Mutations in an antibody Fv designed against an XRE family transcriptional regulator

Target, an XRE family transcriptional regulator from Planctomycetota: MDNMNLTQSLKAAAKRSGLSMLAISKATGLNYQTVHGFLKGERDIALSSAVKLADVLDLELRPKASKASKAAGTSKKGGR

Starting Fv (chains numbered sequentially and prefixed H: and L:, with target residues unprefixed): VH: EVQLLESGGGLVQPGGSLRLSCAASGFGVSDARMSWVRQAPGKGLEWVSAITRLLGNKYYADSVKGRFTISRDNSKNTLYLQMNSLRAEDTAVYYCAKGTSDDDYWGQGTLVTVSS VL: DIQMTQSPSSLSASVGDRVTITCRASQSIDRALNWYQQKPGKAPKLLIYAADSLESGVPSRFSGSGSGTDFTLTISSLQPEDFATYYCQQTYDPKKFTFGQGTKVEIK

In silico complex, binder last:
């Protein structure tokens, strides 16, 4: 598994969520040091911890095309 | 293109049951957090239920807990809301929605009317 | 549960006016707050996420601010198509994503 790409994705999702690292710790049940160290790139985490982060942050592991499609907007979404 | 299409709404008597469906396309229903949000006629939005992507944790508003069940079926790529013991105050348009903070995909809604 | 209280419940304004809607959370929610626009008969449309981030395709006359408990949606120059009801939603508690009660904006 590519830990560099997963970490970058989780860090971006954390930013988009508007949650602090403390709030993420509370929501996932992971201790603050684990959350902080992982998101700072200072340590790895167990897969089970990464799953909890991904669920709280709703990380979507989709091809880049889905993000481009959302950025372009859909006629139903935009109501245009 | 992500699309969500709700169905299964209609008229039901108090105490009755109804199952709503939300057919998804452009993504898998297990690839994102999925939610139900309702809106009573002339009223505001009320969050109803959600199911998380990976762990499949299910959450409910207090007003529906114990009566409603969210579920998903990957083979049909469909989200469900099983509604039991329906009450007049459950009358609303029910929307399904994909994602959390920066995700803006909603269906068109399906009307549920609970009336004698 | 985190309660979200919007103010005002409704307002009337003229095209070109600056409109401000507020949302207060019953506890700190960091910046985990969305703003939605809903026109009659339509599904809600996301305008702002994470308190101040503009969703793609949303006009720049919309802006959000705040953190903690007090949040503001601003329309810098109201347009005829901005007649709608606006909702805030907290996304801080993943177990319950509660909405404010809504603010109806009427164009004179």

All structures, and every gain, loss or lack of change in binding, were computed rather than measured.

1. The mutant H:D31S/L:D30H was predicted to bind worse than the starting Fv, which served as the baseline. H:S31 lost the salt bridge from CDR-H1 to R62. In CDR-L1, L:D30 had hydrogen-bonded to both the backbone and side chain of S20, whereas histidine packed against L19 and S20 and bonded to the G18 backbone in a shifted pose. Either loss could have been responsible.

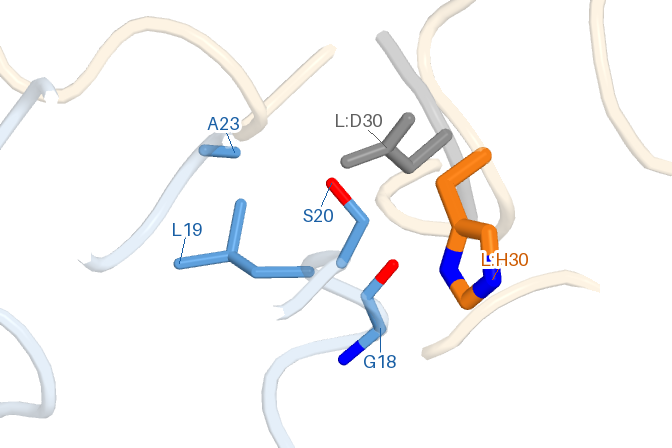
L:D30H near G18, L19, S20 and A23, with the old side chain gray, the new one orange and target residues blue. These views use one predicted model apiece and draw its polar contacts as dashes; the text follows the consensus of the predictions, so the two can differ.

2. With H:F27L/L:A32K, the modelled interface deteriorated sharply. H:F27 had only grazed R62, and leucine made no lasting contact. The small L:A32 had rested against L19, but lysine lay against R16 in a different binding pose. Added bulk and repulsion between positive charges were plausible causes, although the lysine was not tested alone.

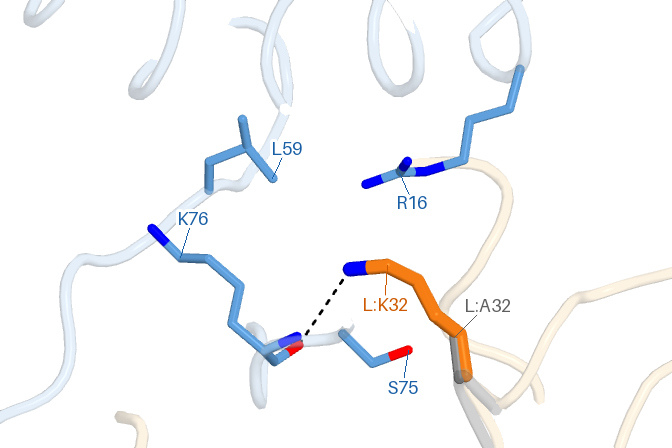
L:A32K with R16, L59, S75 and K76, the old binder superposed on the new pose.

3. H:T52S/L:D30N was predicted to bind much worse. Serine in CDR-H2 kept the hydrogen bond to D55 but, lacking threonine's methyl group, no longer packed against it. L:N30 exchanged the hydrogen bonds to S20 for bonding to the G18 backbone. The pose shifted, separating H:L54 from V51 and L:Y49 from R16, and new contacts elsewhere apparently did not compensate.

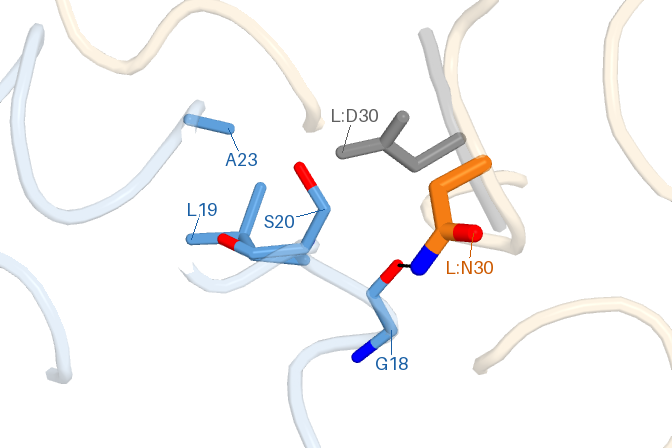
L:D30N beside G18, L19, S20 and A23.

4. H:S101A left predicted binding essentially unchanged and was not retained. This CDR-H3 serine had only brushed R16 and S17. Alanine packed against R16, while H:T52 lost its packing with D55, so the small changes may have cancelled out.

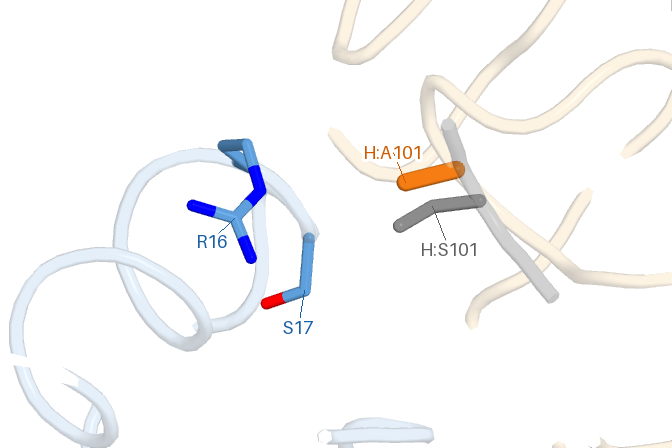
H:S101A beside R16 and S17.

5. The modelled interface deteriorated with L:Y92M. Methionine in CDR-L3 touched L19 and A23 just as tyrosine had, so the contacts alone did not explain the result. A flat, rigid ring may cover this hydrophobic patch better than a flexible chain.

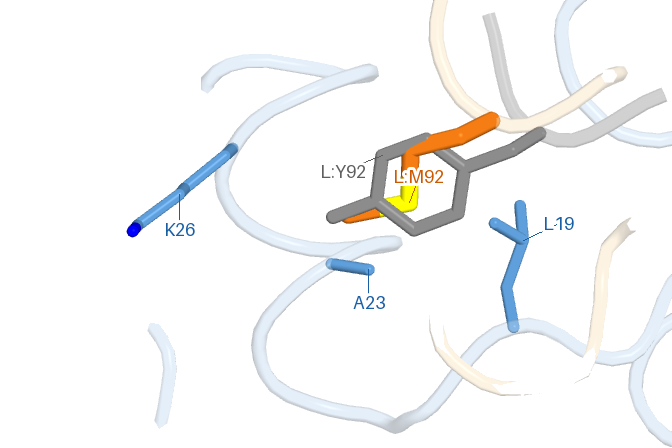
L:Y92M with L19, A23 and K26.

6. H:R53K/L:Y92R was predicted to bind worse. H:K53 preserved the hydrogen bond to the L59 backbone and added packing against D58, while L:R92 still lay on L19 and A23. The pose shifted, but no lost contact accounted for the decline. Placing a charge on the hydrophobic patch was one possible cost.

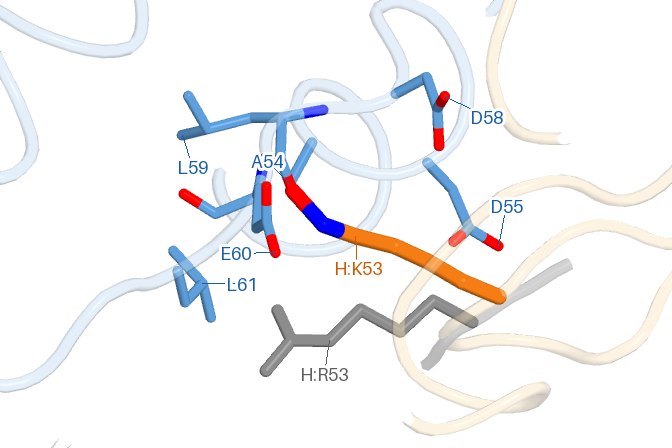
H:R53K among D55, D58, L59 and L61.

7. For H:R33Y/H:S101L, predicted binding was far worse. H:R33, in CDR-H1, had packed against D58 and hydrogen-bonded to it through its backbone, whereas H:S101 had been peripheral. The mutant could not be placed reliably on the target, leaving its contacts and each mutation's share of the decline unknown.

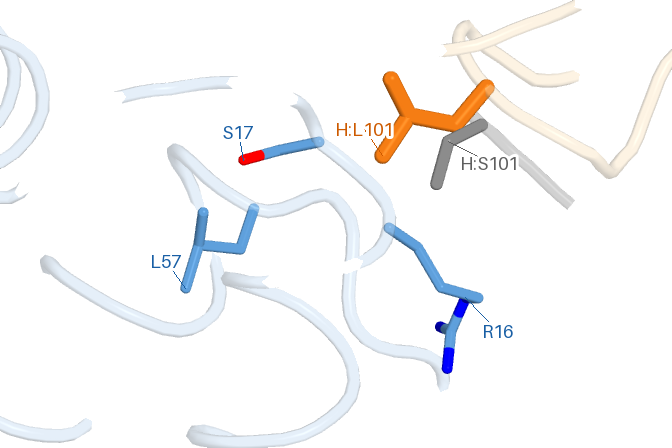
H:S101L with R16, S17 and L57.

8. The mutant H:K98S/L:A50L was predicted to bind much worse, and its binding pose was uncertain. Serine could not reproduce the salt bridge from H:K98 in CDR-H3 to E60. Leucine added bulk in CDR-L2, where L:A50 had skimmed the stretch from K15 to G18. Lost charge pairing, crowding or both may have contributed.

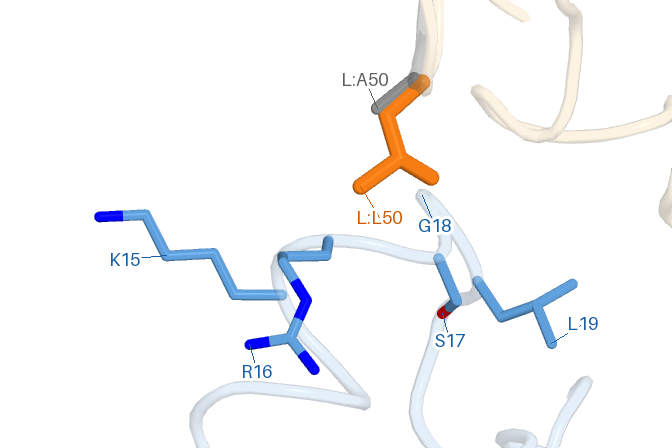
L:A50L near K15 to L19, the mutant superposed on the earlier design's pose.

9. With L:D30N alone, the modelled interface deteriorated severely. Asparagine still packed against S20, but its hydrogen bonds moved to the G18 and L19 backbone. Because the two side chains are similar in size, the result suggested a need for the carboxylate, which can accept hydrogen bonds from both the backbone NH and the hydroxyl of S20. This mutation could have accounted for the decline in mutant 3.

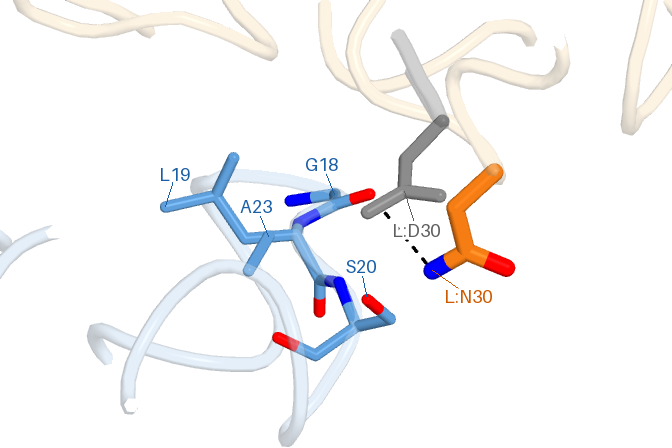
L:D30N with G18, L19, S20 and A23.

10. H:R53L was predicted to bind better and became the baseline. Arginine's hydrogen bond to the L59 backbone gave way to leucine packing against D55 and L61. As the pose shifted, H:R33 replaced its backbone hydrogen bond to D58 with a salt bridge, H:T100 moved from D58 to E60, and the H:S101 backbone bonded to R16. The gain may have reflected both nonpolar packing in CDR-H2 and these rearrangements.

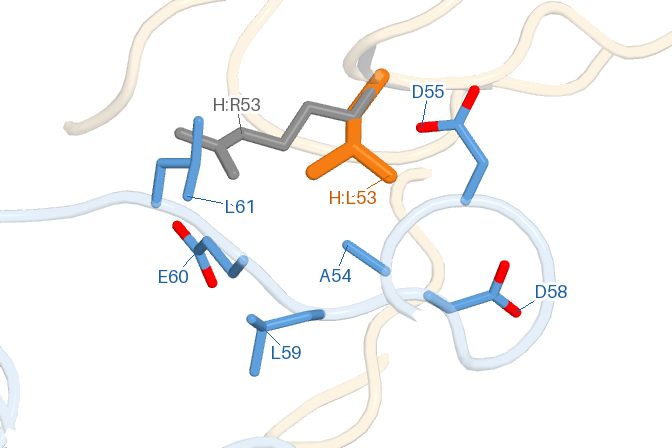
H:R53L among D55, D58, L59 and L61.

11. On the new baseline, L:Y92E made predicted binding far worse. Glutamate kept contact with A23 but left L19 and hydrogen-bonded to S20. In the shifted pose, L:D30 lost its bond to the S20 backbone and H:K98 its salt bridge to E60. A second carboxylate probably competed with L:D30 while removing hydrophobic cover from L19.

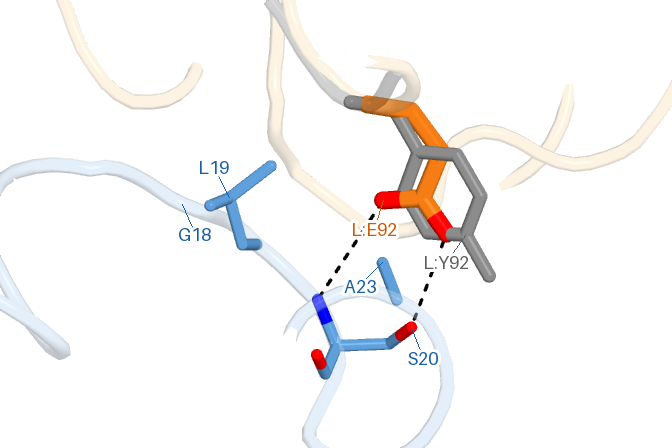
L:Y92E with G18, L19, S20 and A23, the old binder superposed on the new pose.

12. H:D104Y/L:Y49W was predicted to bind worse. Neither H:D104 nor its replacement made steady contact with the target, and the framework tryptophan packed against R16 as tyrosine had. However, the pose shifted and H:S101 lost backbone hydrogen bonds to R16 and D58. Either larger side chain may have disturbed CDR-H3.

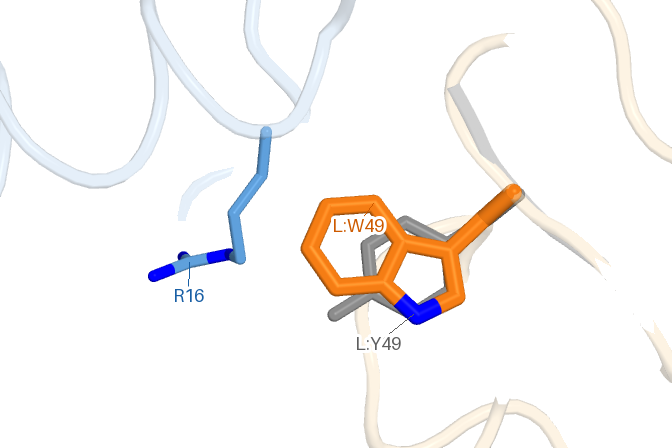
L:Y49W beside R16.

13. The modelled interface deteriorated with H:D31M/H:L55W. H:D31 touched the target only lightly in this baseline, and methionine gained packing and a backbone hydrogen bond with L61. H:L55 had packed against V51, K52 and D55, but tryptophan retained only V51, and both it and H:L54 lacked the earlier backbone bonds to D55. The bulky ring probably loosened CDR-H2 from this helix, outweighing the new contacts.

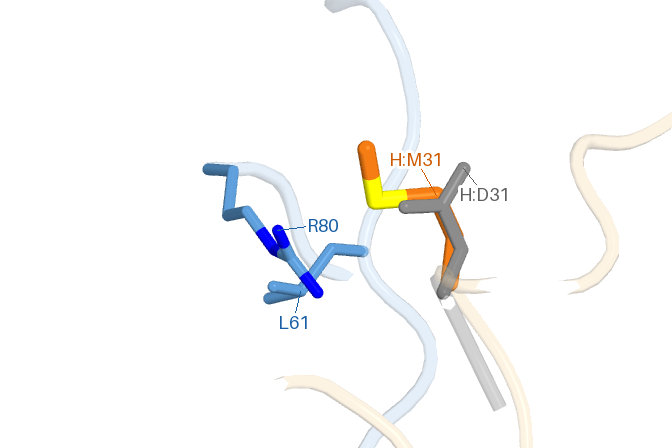
H:D31M with L61 and R80.

14. With H:S101R/L:Y49H, the modelled interface improved, and both mutations joined the baseline. H:S101 had touched A13 and bonded to R16 and D58 through its backbone. Arginine instead packed against S17, hydrogen-bonded to the V56 backbone and formed a salt bridge with D58. L:H49 preserved packing with R16, whose salt bridge passed from L:E55 to H:D102 as the pose shifted. Arginine's reach and charge offered a likely explanation, but neither mutation was tested alone.

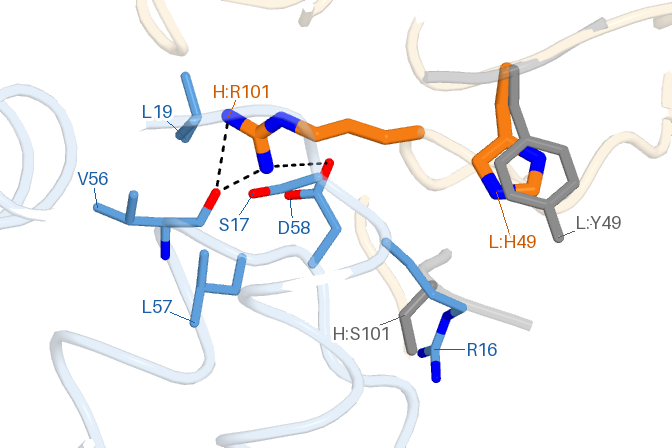
H:S101R/L:Y49H with R16, S17, V56 and D58, the old binder superposed on the new pose.

15. L:D30N/L:K95E was predicted to bind worse. Asparagine again traded the S20 hydrogen bonds for the G18 backbone, and L:A32 moved from packing against L19 to bonding with G18. Neither L:K95 nor glutamate engaged the target steadily. Together with mutant 9, this pointed to the loss of aspartate as the probable cause.

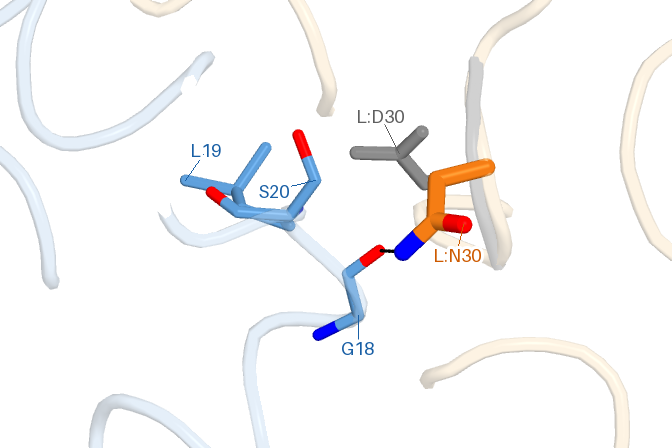
L:D30N with G18, L19 and S20, the old binder superposed on the new pose.

16. H:T100G/H:D104Q was predicted to bind better and was carried forward as the baseline. Neither original residue had a stable target contact at this stage; afterwards, glycine merely grazed D58 and glutamine remained unengaged. Direct contacts therefore did not explain the gain. The pose shifted, perhaps because CDR-H3 was more flexible or less negative near an acidic target loop.

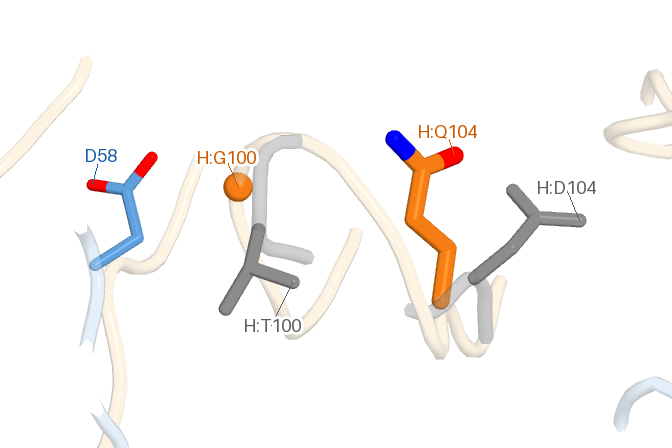
H:T100G/H:D104Q with D58, the old binder superposed on the new pose.

17. H:D31R/H:Y105L was predicted to bind about as well as the baseline and was not adopted. Where aspartate had lightly touched L59 to L61, H:R31 packed against L61 and P63 and formed a backbone hydrogen bond with L61. Neither H:Y105 nor leucine held a target contact. As in mutant 13, additional contacts with L61 brought no net benefit to the pair.

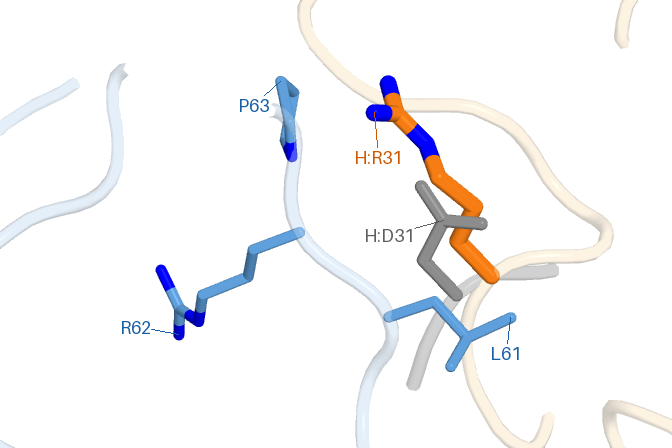
H:D31R beside L61, R62 and P63.

The best design carried H:R53L/H:T100G/H:S101R/H:D104Q/L:Y49H. It was predicted to bind far better than the starting Fv, and its interface was modelled with confidence.

Final Fv: VH: EVQLLESGGGLVQPGGSLRLSCAASGFGVSDARMSWVRQAPGKGLEWVSAITLLLGNKYYADSVKGRFTISRDNSKNTLYLQMNSLRAEDTAVYYCAKGGRDDQYWGQGTLVTVSS VL: DIQMTQSPSSLSASVGDRVTITCRASQSIDRALNWYQQKPGKAPKLLIHAADSLESGVPSRFSGSGSGTDFTLTISSLQPEDFATYYCQQTYDPKKFTFGQGTKVEIK

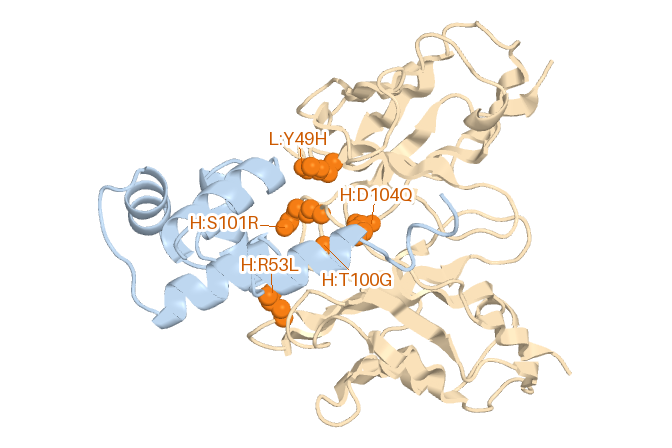
The final complex, with the target pale blue, the binder pale orange and side chains that differ from the start as orange spheres.

Overall, the predictions favored basic side chains facing the target's acidic loop, with H:R33 and H:R101 paired to D58 and H:K98 to E60. Along the helix from V51 to D55, they favored hydrogen bonding by H:T52 and aliphatic packing by H:L53, H:L54 and H:L55, the last two also bonding to D55 through their backbone. R16 was held by the acidic H:D102 and the ring of L:H49. The clearest light-chain preferences were for the carboxylate of L:D30 at S20 and the aromatic L:Y92 over L19 and A23, flanked by the L:R31 backbone at G18 and L:P94 at A27.

The predictions argued most directly against replacing L:D30, even with asparagine, or exchanging L:Y92 for a flexible or charged residue. Paired mutations suggested, less conclusively, keeping L:A32 and L:A50 small, preserving the charges of H:R33 and H:K98, and avoiding tryptophan in place of H:L55.